The binder covers a largely helical face of the ParE toxin from Methanosarcinales, part of the type II toxin-antitoxin system parDE. Lysines, arginines and glutamates surround a hydrophobic patch there, with a strand running alongside. The binder is a nanobody, numbered sequentially along its chain. All structures and binding effects here are computed, not measured.

Target: MYEIVFTRKASNSVKLFQKSHKEKLKETLIKLRENPFICPYKKINGETNIYRIRIGKYRVIYEVNNDRKRIVIVKIDKRNKVYEGW

Starting nanobody: EVQLVESGGGLVEAGGSLRLSCVASGLTSSDVRLAWFRQVPGQEREFVSHISSIGGRTYYADSVKGRFTISRDNAKNAMYLQMNELKPDDTAVYYCAALEFGTDSSGLLIFQQFWGQGTQVTVSS

Predicted structure:
């Protein structure tokens, strides 16, 4: 199984989620831990091993490191805001 | 402190059934997700099933889908795994797990997992 790690930015965002959004995120993280590509994902243009998935109104950007069996949750925001600085 | 206690394991013939139980205590939140994993000695723990705290949505590994049924009784803080059509390949120690968000000492969000002691399931051919 993959280890889930949060950036400080992603951590701060999740702490502000309502309970139902946190529950949906837990469901998704459990799936990603088993298979990082099990959810409908899109590859981030110009990046290697960085992907985006949708959870309700939120978008999650994550990086996969297969050698270390690690998924870094880089950013979680509403759709338009999550792409800032890309 | 979170404690998870499994029960209901045992010896059963192939094609038989068992029902596992897990009682949880010390949960800090009602939105904790509960799961079953299993482990054969010398191998990593394998996901079996999990159930959401809200809405009762269930998920299964492909290897057990259609044969195993997970359920939850929130009033008793209990989770169950009904295992039907058991095969010798289902022989393992079955662990109850709780999955929840927490924080480390610096306040960073972590996704943490708590484990029970396990219950042995043995399926003879």
């Amino acid at each position: 199984m993959y280890e889930i790690v949060f950036t400080r930015k992603a951590s701060n965002s999740v702490k502000l989620f309502q309970k139902s959004h946190k529950e949906k995120l837990k469901e998704t993280l459990i799936k990603l831990r088993e298979n990082p590509f099990i959810c409908p994902y899109k590859k981030i243009n110009g990046e290697t091993n960085i992907y985006r998935i949708r959870i309700g109104k939120y978008r999650v950007i994550y990086e996969v490191n297969n050698d270390r069996k690690r998924i870094v949750i880089v950013k979680i925001d509403k759709r338009n805001k999550v792409y800032e600085g890309w | 402190e979170v404690q998870l206690v499994e029960s209901g394991g045992g010896l059963v013939e192939a094609g038989g059934s068992l029902r596992l139980s897990c009682v949880a205590s010390g949960l800090t939140s009602s939105d904790v997700r509960l799961a079953w994993f299993r482990q054969v000695p010398g191998q990593e723990r394998e996901f079996v099933s999990h159930i959401s705290s809200i809405g009762g949505r269930t998920y299964y590994a492909d290897s057990v889908k259609g044969r195993f049924t997970i359920s939850r009784d929130n009033a008793k803080n209990a989770m169950y795994l009904q295992m039907n059509e058991l095969k010798p390949d289902d022989t393992a120690v079955y662990y109850c797990a709780a999955l929840e968000f927490g924080t480390d000492s610096s306040g960073l969000l972590i996704f943490q997992q708590f484990w029970g002691q396990g219950t042995q399931v043995t399926v003879s051919s």

At the start, the nanobody's CDR3 lies across the hydrophobic patch, including target F6, V14, L29 and I30. CDR1 and CDR2 face the charged stretch from target K19 to K31.

## Mutant 1: L108P

L108, in CDR3, packs against target R8. With proline here, predicted affinity is far lower, and the binder has no reliable placement. Proline lacks a backbone NH and restricts the chain, so it may distort a segment whose neighbouring residues hydrogen-bond to target R8, S11 and K15.

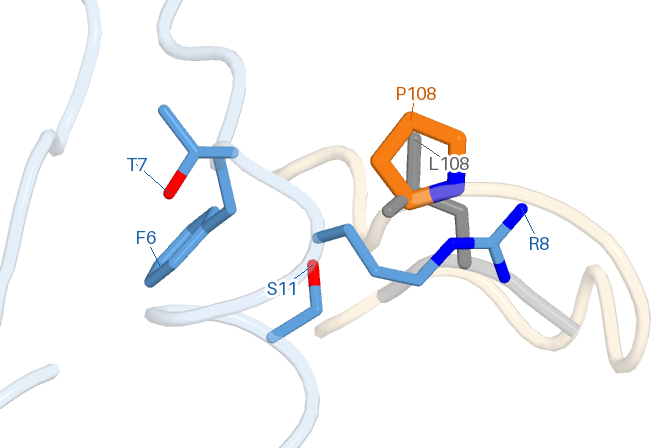
L108P near target F6, T7, R8 and S11, with the old side chain gray, the new one orange and target residues blue. These views use one predicted model apiece and draw its polar contacts as dashes; the text goes by what most predictions agree on, which may be fewer bonds.

## Mutant 2: Q113E

Q113 of CDR3 hydrogen-bonds to target R33. The mutation is predicted to be neutral. Glutamate forms a salt bridge with the same arginine, while binder F111 loses touch with target L29. The charge pair may offer little over the hydrogen bond once the cost of shedding water is paid.

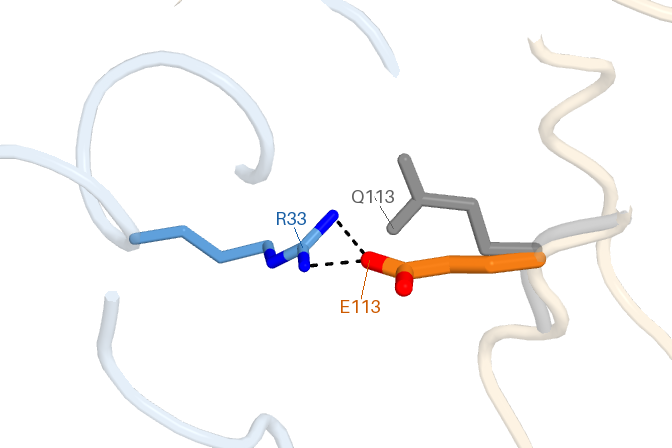
Q113E beside target R33.

## Mutant 3: R57S

In CDR2, R57 makes a salt bridge with target E27. Predicted affinity is about the same with serine. The short side chain only grazes E27, which suggests that the bridge contributes little.

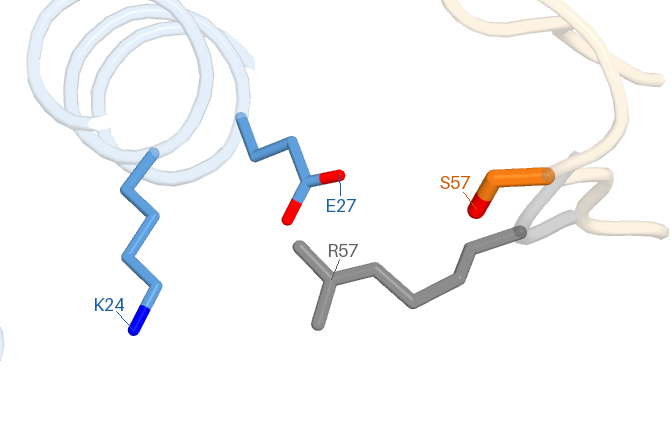
R57S with target K24 and E27.

## Mutant 4: S53K

S53, also in CDR2, just brushes target E23. The lysine mutant is neither a better nor a poorer predicted binder. It finds no lasting contact, and binder I54 slips off target K19. Placing a positive charge near a glutamate does not guarantee a salt bridge.

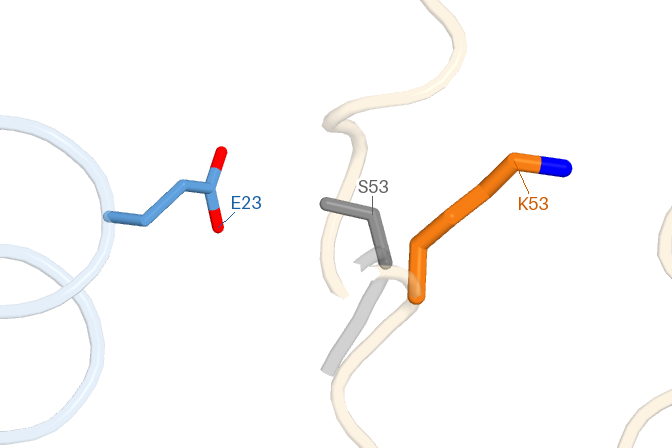
S53K near target E23.

## Mutant 5: R57N

Asparagine now replaces R57, the partner of target E27. Predicted affinity is essentially unchanged. N57 holds no steady contact, and binder I54 leaves target K19. As with serine, the salt bridge appears dispensable, perhaps because water satisfies these charges about equally well.

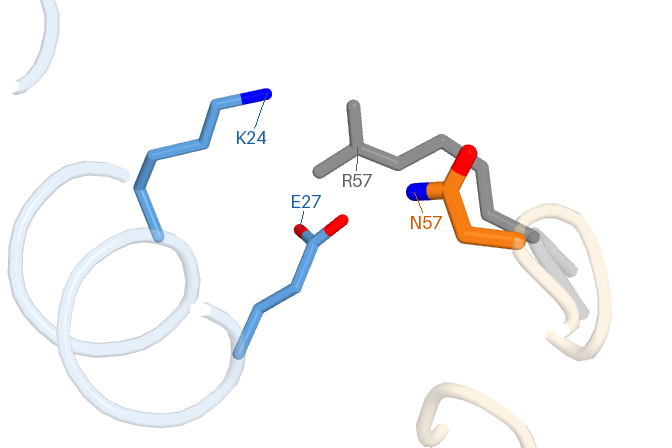
R57N alongside target K24 and E27.

## Mutant 6: S30L

CDR1 residue S30 makes only glancing contact with target K19. Leucine is predicted to be neutral, and it has no stable partner on the target. Elsewhere, binder E100 gains a salt bridge to target K26 and binder I54 loses target K19. This edge seems to offer no pocket for a hydrophobic group.

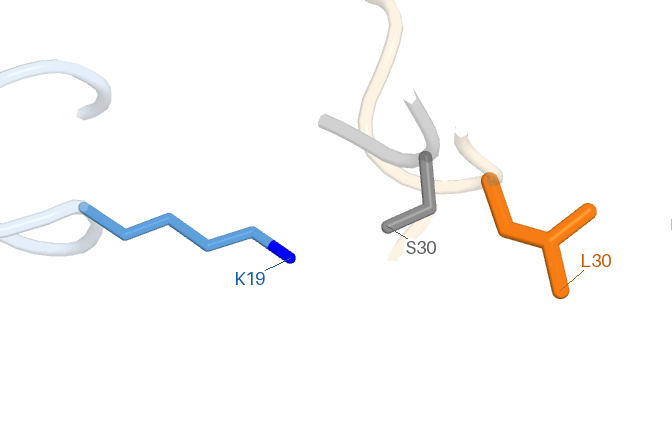
S30L next to target K19.

## Mutant 7: F111N

F111 of CDR3 sits among target I4, L29 and I30 and the long side chains of K26 and R33. The asparagine mutant is a much poorer predicted binder, with no dependable docking position. A small polar amide probably cannot fill this hydrophobic hollow or pay for its own burial.

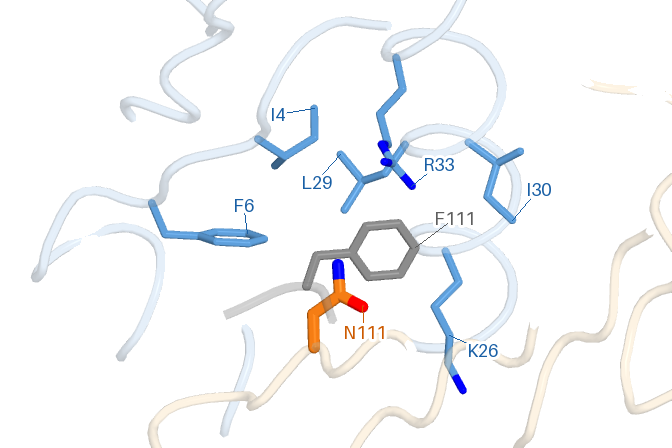
F111N laid onto the earlier design's pose, among target I4, F6, K26, L29, I30 and R33.

## Mutant 8: E100P

E100, in CDR3, scarcely reaches target K26. Proline is predicted to be strongly deleterious, and the complex no longer has a well-defined arrangement. So faint a contact does not explain the loss. More likely, proline disturbs the backbone that positions binder L99 and F101 on either side.

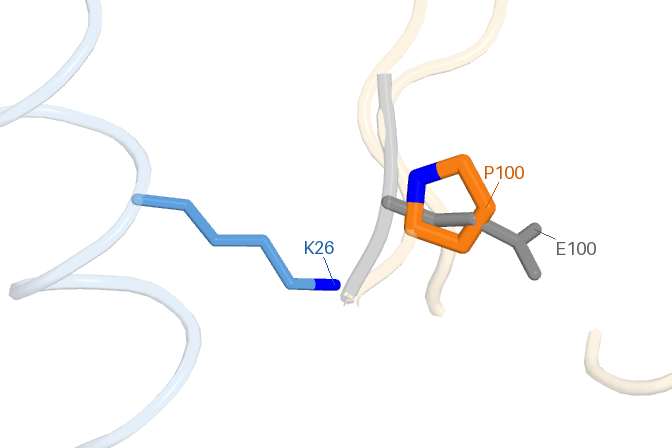
E100P near target K26.

## Mutant 9: L99F

L99 of CDR3 rests on target I30. With phenylalanine, predicted affinity is higher, and this mutant becomes the running best. The ring keeps I30 and reaches target R33, while binder F101 adds contact with target V14. The larger, flat side chain probably covers more of the patch and its arginine border.

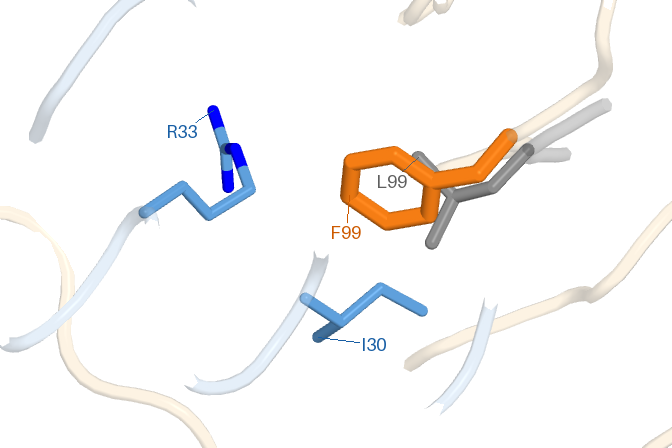
L99F against target I30 and R33.

## Mutant 10: F101L

In the running best, F101 of CDR3 packs against target F6, V14, K22, L25, K26 and L29. Leucine makes a poorer predicted binder. It retains only F6 and K26, and binder R57 comes close to the like charge of target K24. Hydrophobicity alone seems insufficient, since this pocket appears to need the ring's reach.

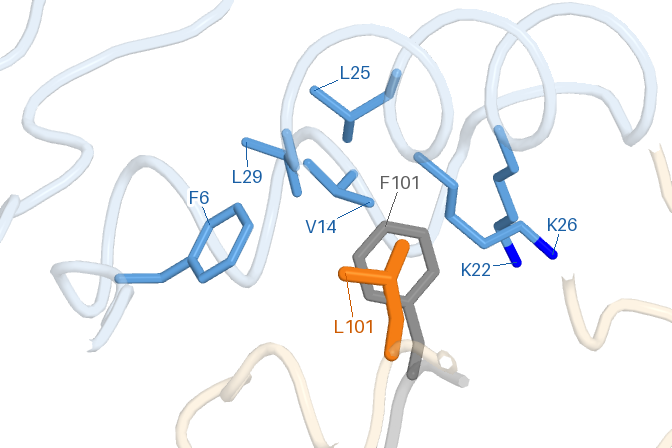
F101L among target F6, V14, K22, L25, K26 and L29.

## Mutant 11: D31E

D31 in CDR1 packs on target K19, lies near the like charge of E23, and holds K26 through a salt bridge and a backbone hydrogen bond. Lengthening it leaves predicted affinity about level. Glutamate keeps the packing and backbone bond, avoids E23 and moves its salt bridge to K19. Trading one lysine for another plausibly comes out even.

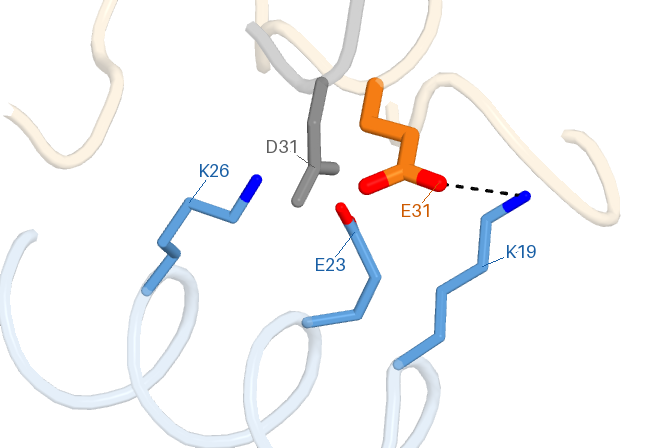
D31E with target K19, E23 and K26.

## Mutant 12: S53N

In the running best, S53 hydrogen-bonds to target E23. The change to asparagine is predicted to be neutral. N53 barely meets E23, and binder F101 loses target V14. Together with the lysine mutant, this suggests that little depends on the side chain here.

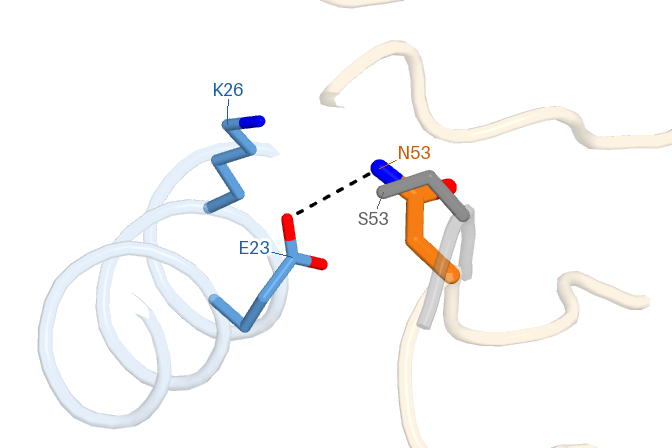
S53N near target E23 and K26.

## Mutant 13: I54A

I54 of CDR2 leans on target K19. Trimming it to alanine has no appreciable effect on predicted affinity. The contact disappears, as does a hydrogen bond from binder R33 to the backbone of target E23. Packing against a flexible surface lysine is probably worth little.

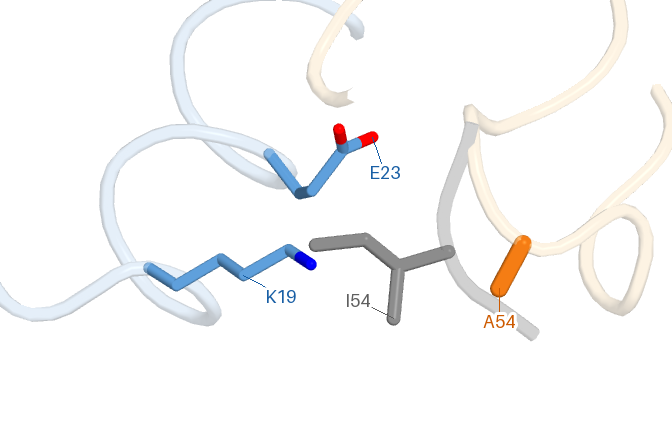
I54A beside target K19 and E23.

## Mutant 14: R33V

The binder's own R33, in CDR1, forms a salt bridge with target E23, hydrogen-bonds to its backbone, and packs on target E27 and I30. Valine is predicted to be strongly beneficial, and this mutant, which retains L99F, becomes the running best.

V33 keeps the packing on E27 and I30. Binder F47 now reaches target I30, binder S52 packs on target E23, and binder S53 makes a backbone hydrogen bond to E23. Binder D31 no longer sits near that glutamate's charge. The bulky arginine may have held the surfaces apart, whereas compact valine suits the neighbouring isoleucine and lets CDR2 settle against the helix.

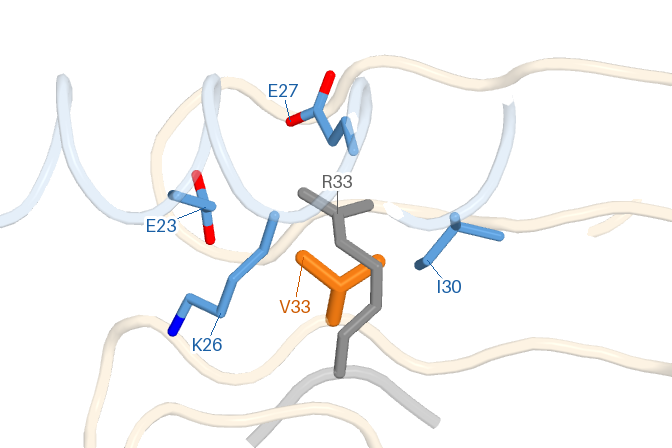
R33V facing target E23, K26, E27 and I30.

## Mutant 15: I110L

I110 of CDR3 only skims target F6. Against the new running best, leucine is predicted to be neutral. It skims F6 in the same way, while binder F111 loses target I30. With so little contact, the side chain's branching probably matters little.

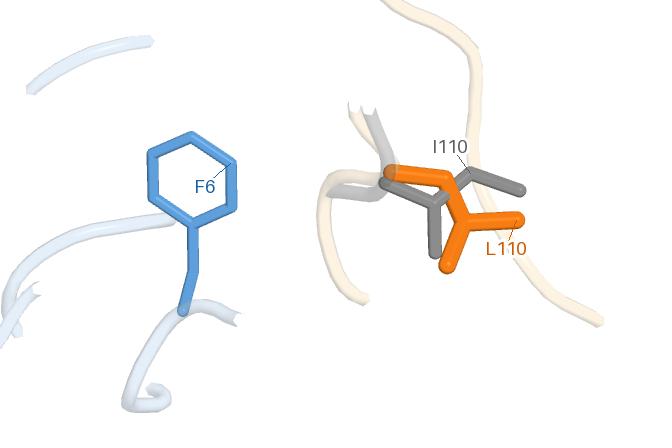
I110L near target F6.

## Mutant 16: Y59R

Y59 in CDR2 packs against target K31. Predicted affinity stays about the same with arginine. R59 keeps that packing and gains a salt bridge to target E34, but brings positive charge close to K31. Binder G55 also loses its backbone hydrogen bond to target E23. The gains and costs may cancel.

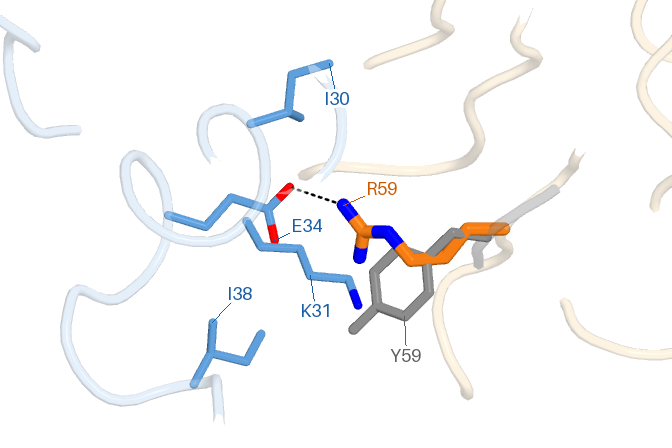
Y59R with target I30, K31, E34 and I38.

## The final design

The best design overall is mutant 14, carrying L99F and R33V. It is a far better predicted binder than the starting nanobody, and its interface is modelled with confidence.

Final nanobody: EVQLVESGGGLVEAGGSLRLSCVASGLTSSDVVLAWFRQVPGQEREFVSHISSIGGRTYYADSVKGRFTISRDNAKNAMYLQMNELKPDDTAVYYCAAFEFGTDSSGLLIFQQFWGQGTQVTVSS

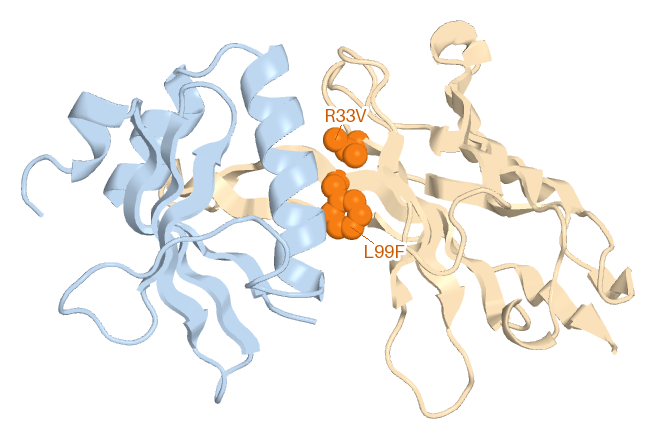
The whole final complex, with the target pale blue, the binder pale orange and the side chains that differ from the start as orange spheres.

## What this target wants

The predictions favor large aromatic side chains in CDR3. Binder F111 fills the hollow by target I4, L29 and I30, F101 spans the pocket by target F6, V14 and L25, and F99 covers target I30 and R33. Binder L109 also packs on target F6 and V14, though it was never varied. At binder position 33, compact, hydrophobic valine is favored over arginine, even at the cost of a salt bridge.

The charged rim is more forgiving. The mutations tried at binder positions 30, 31, 53, 54, 57, 59 and 113 leave predicted affinity about the same, even when they make or break salt bridges, although most were tried before R33V reshaped the contacts there. The predictions argue against a smaller side chain at 101, a small polar one at 111, and proline at 100 or 108, where the shape of CDR3 is probably at stake.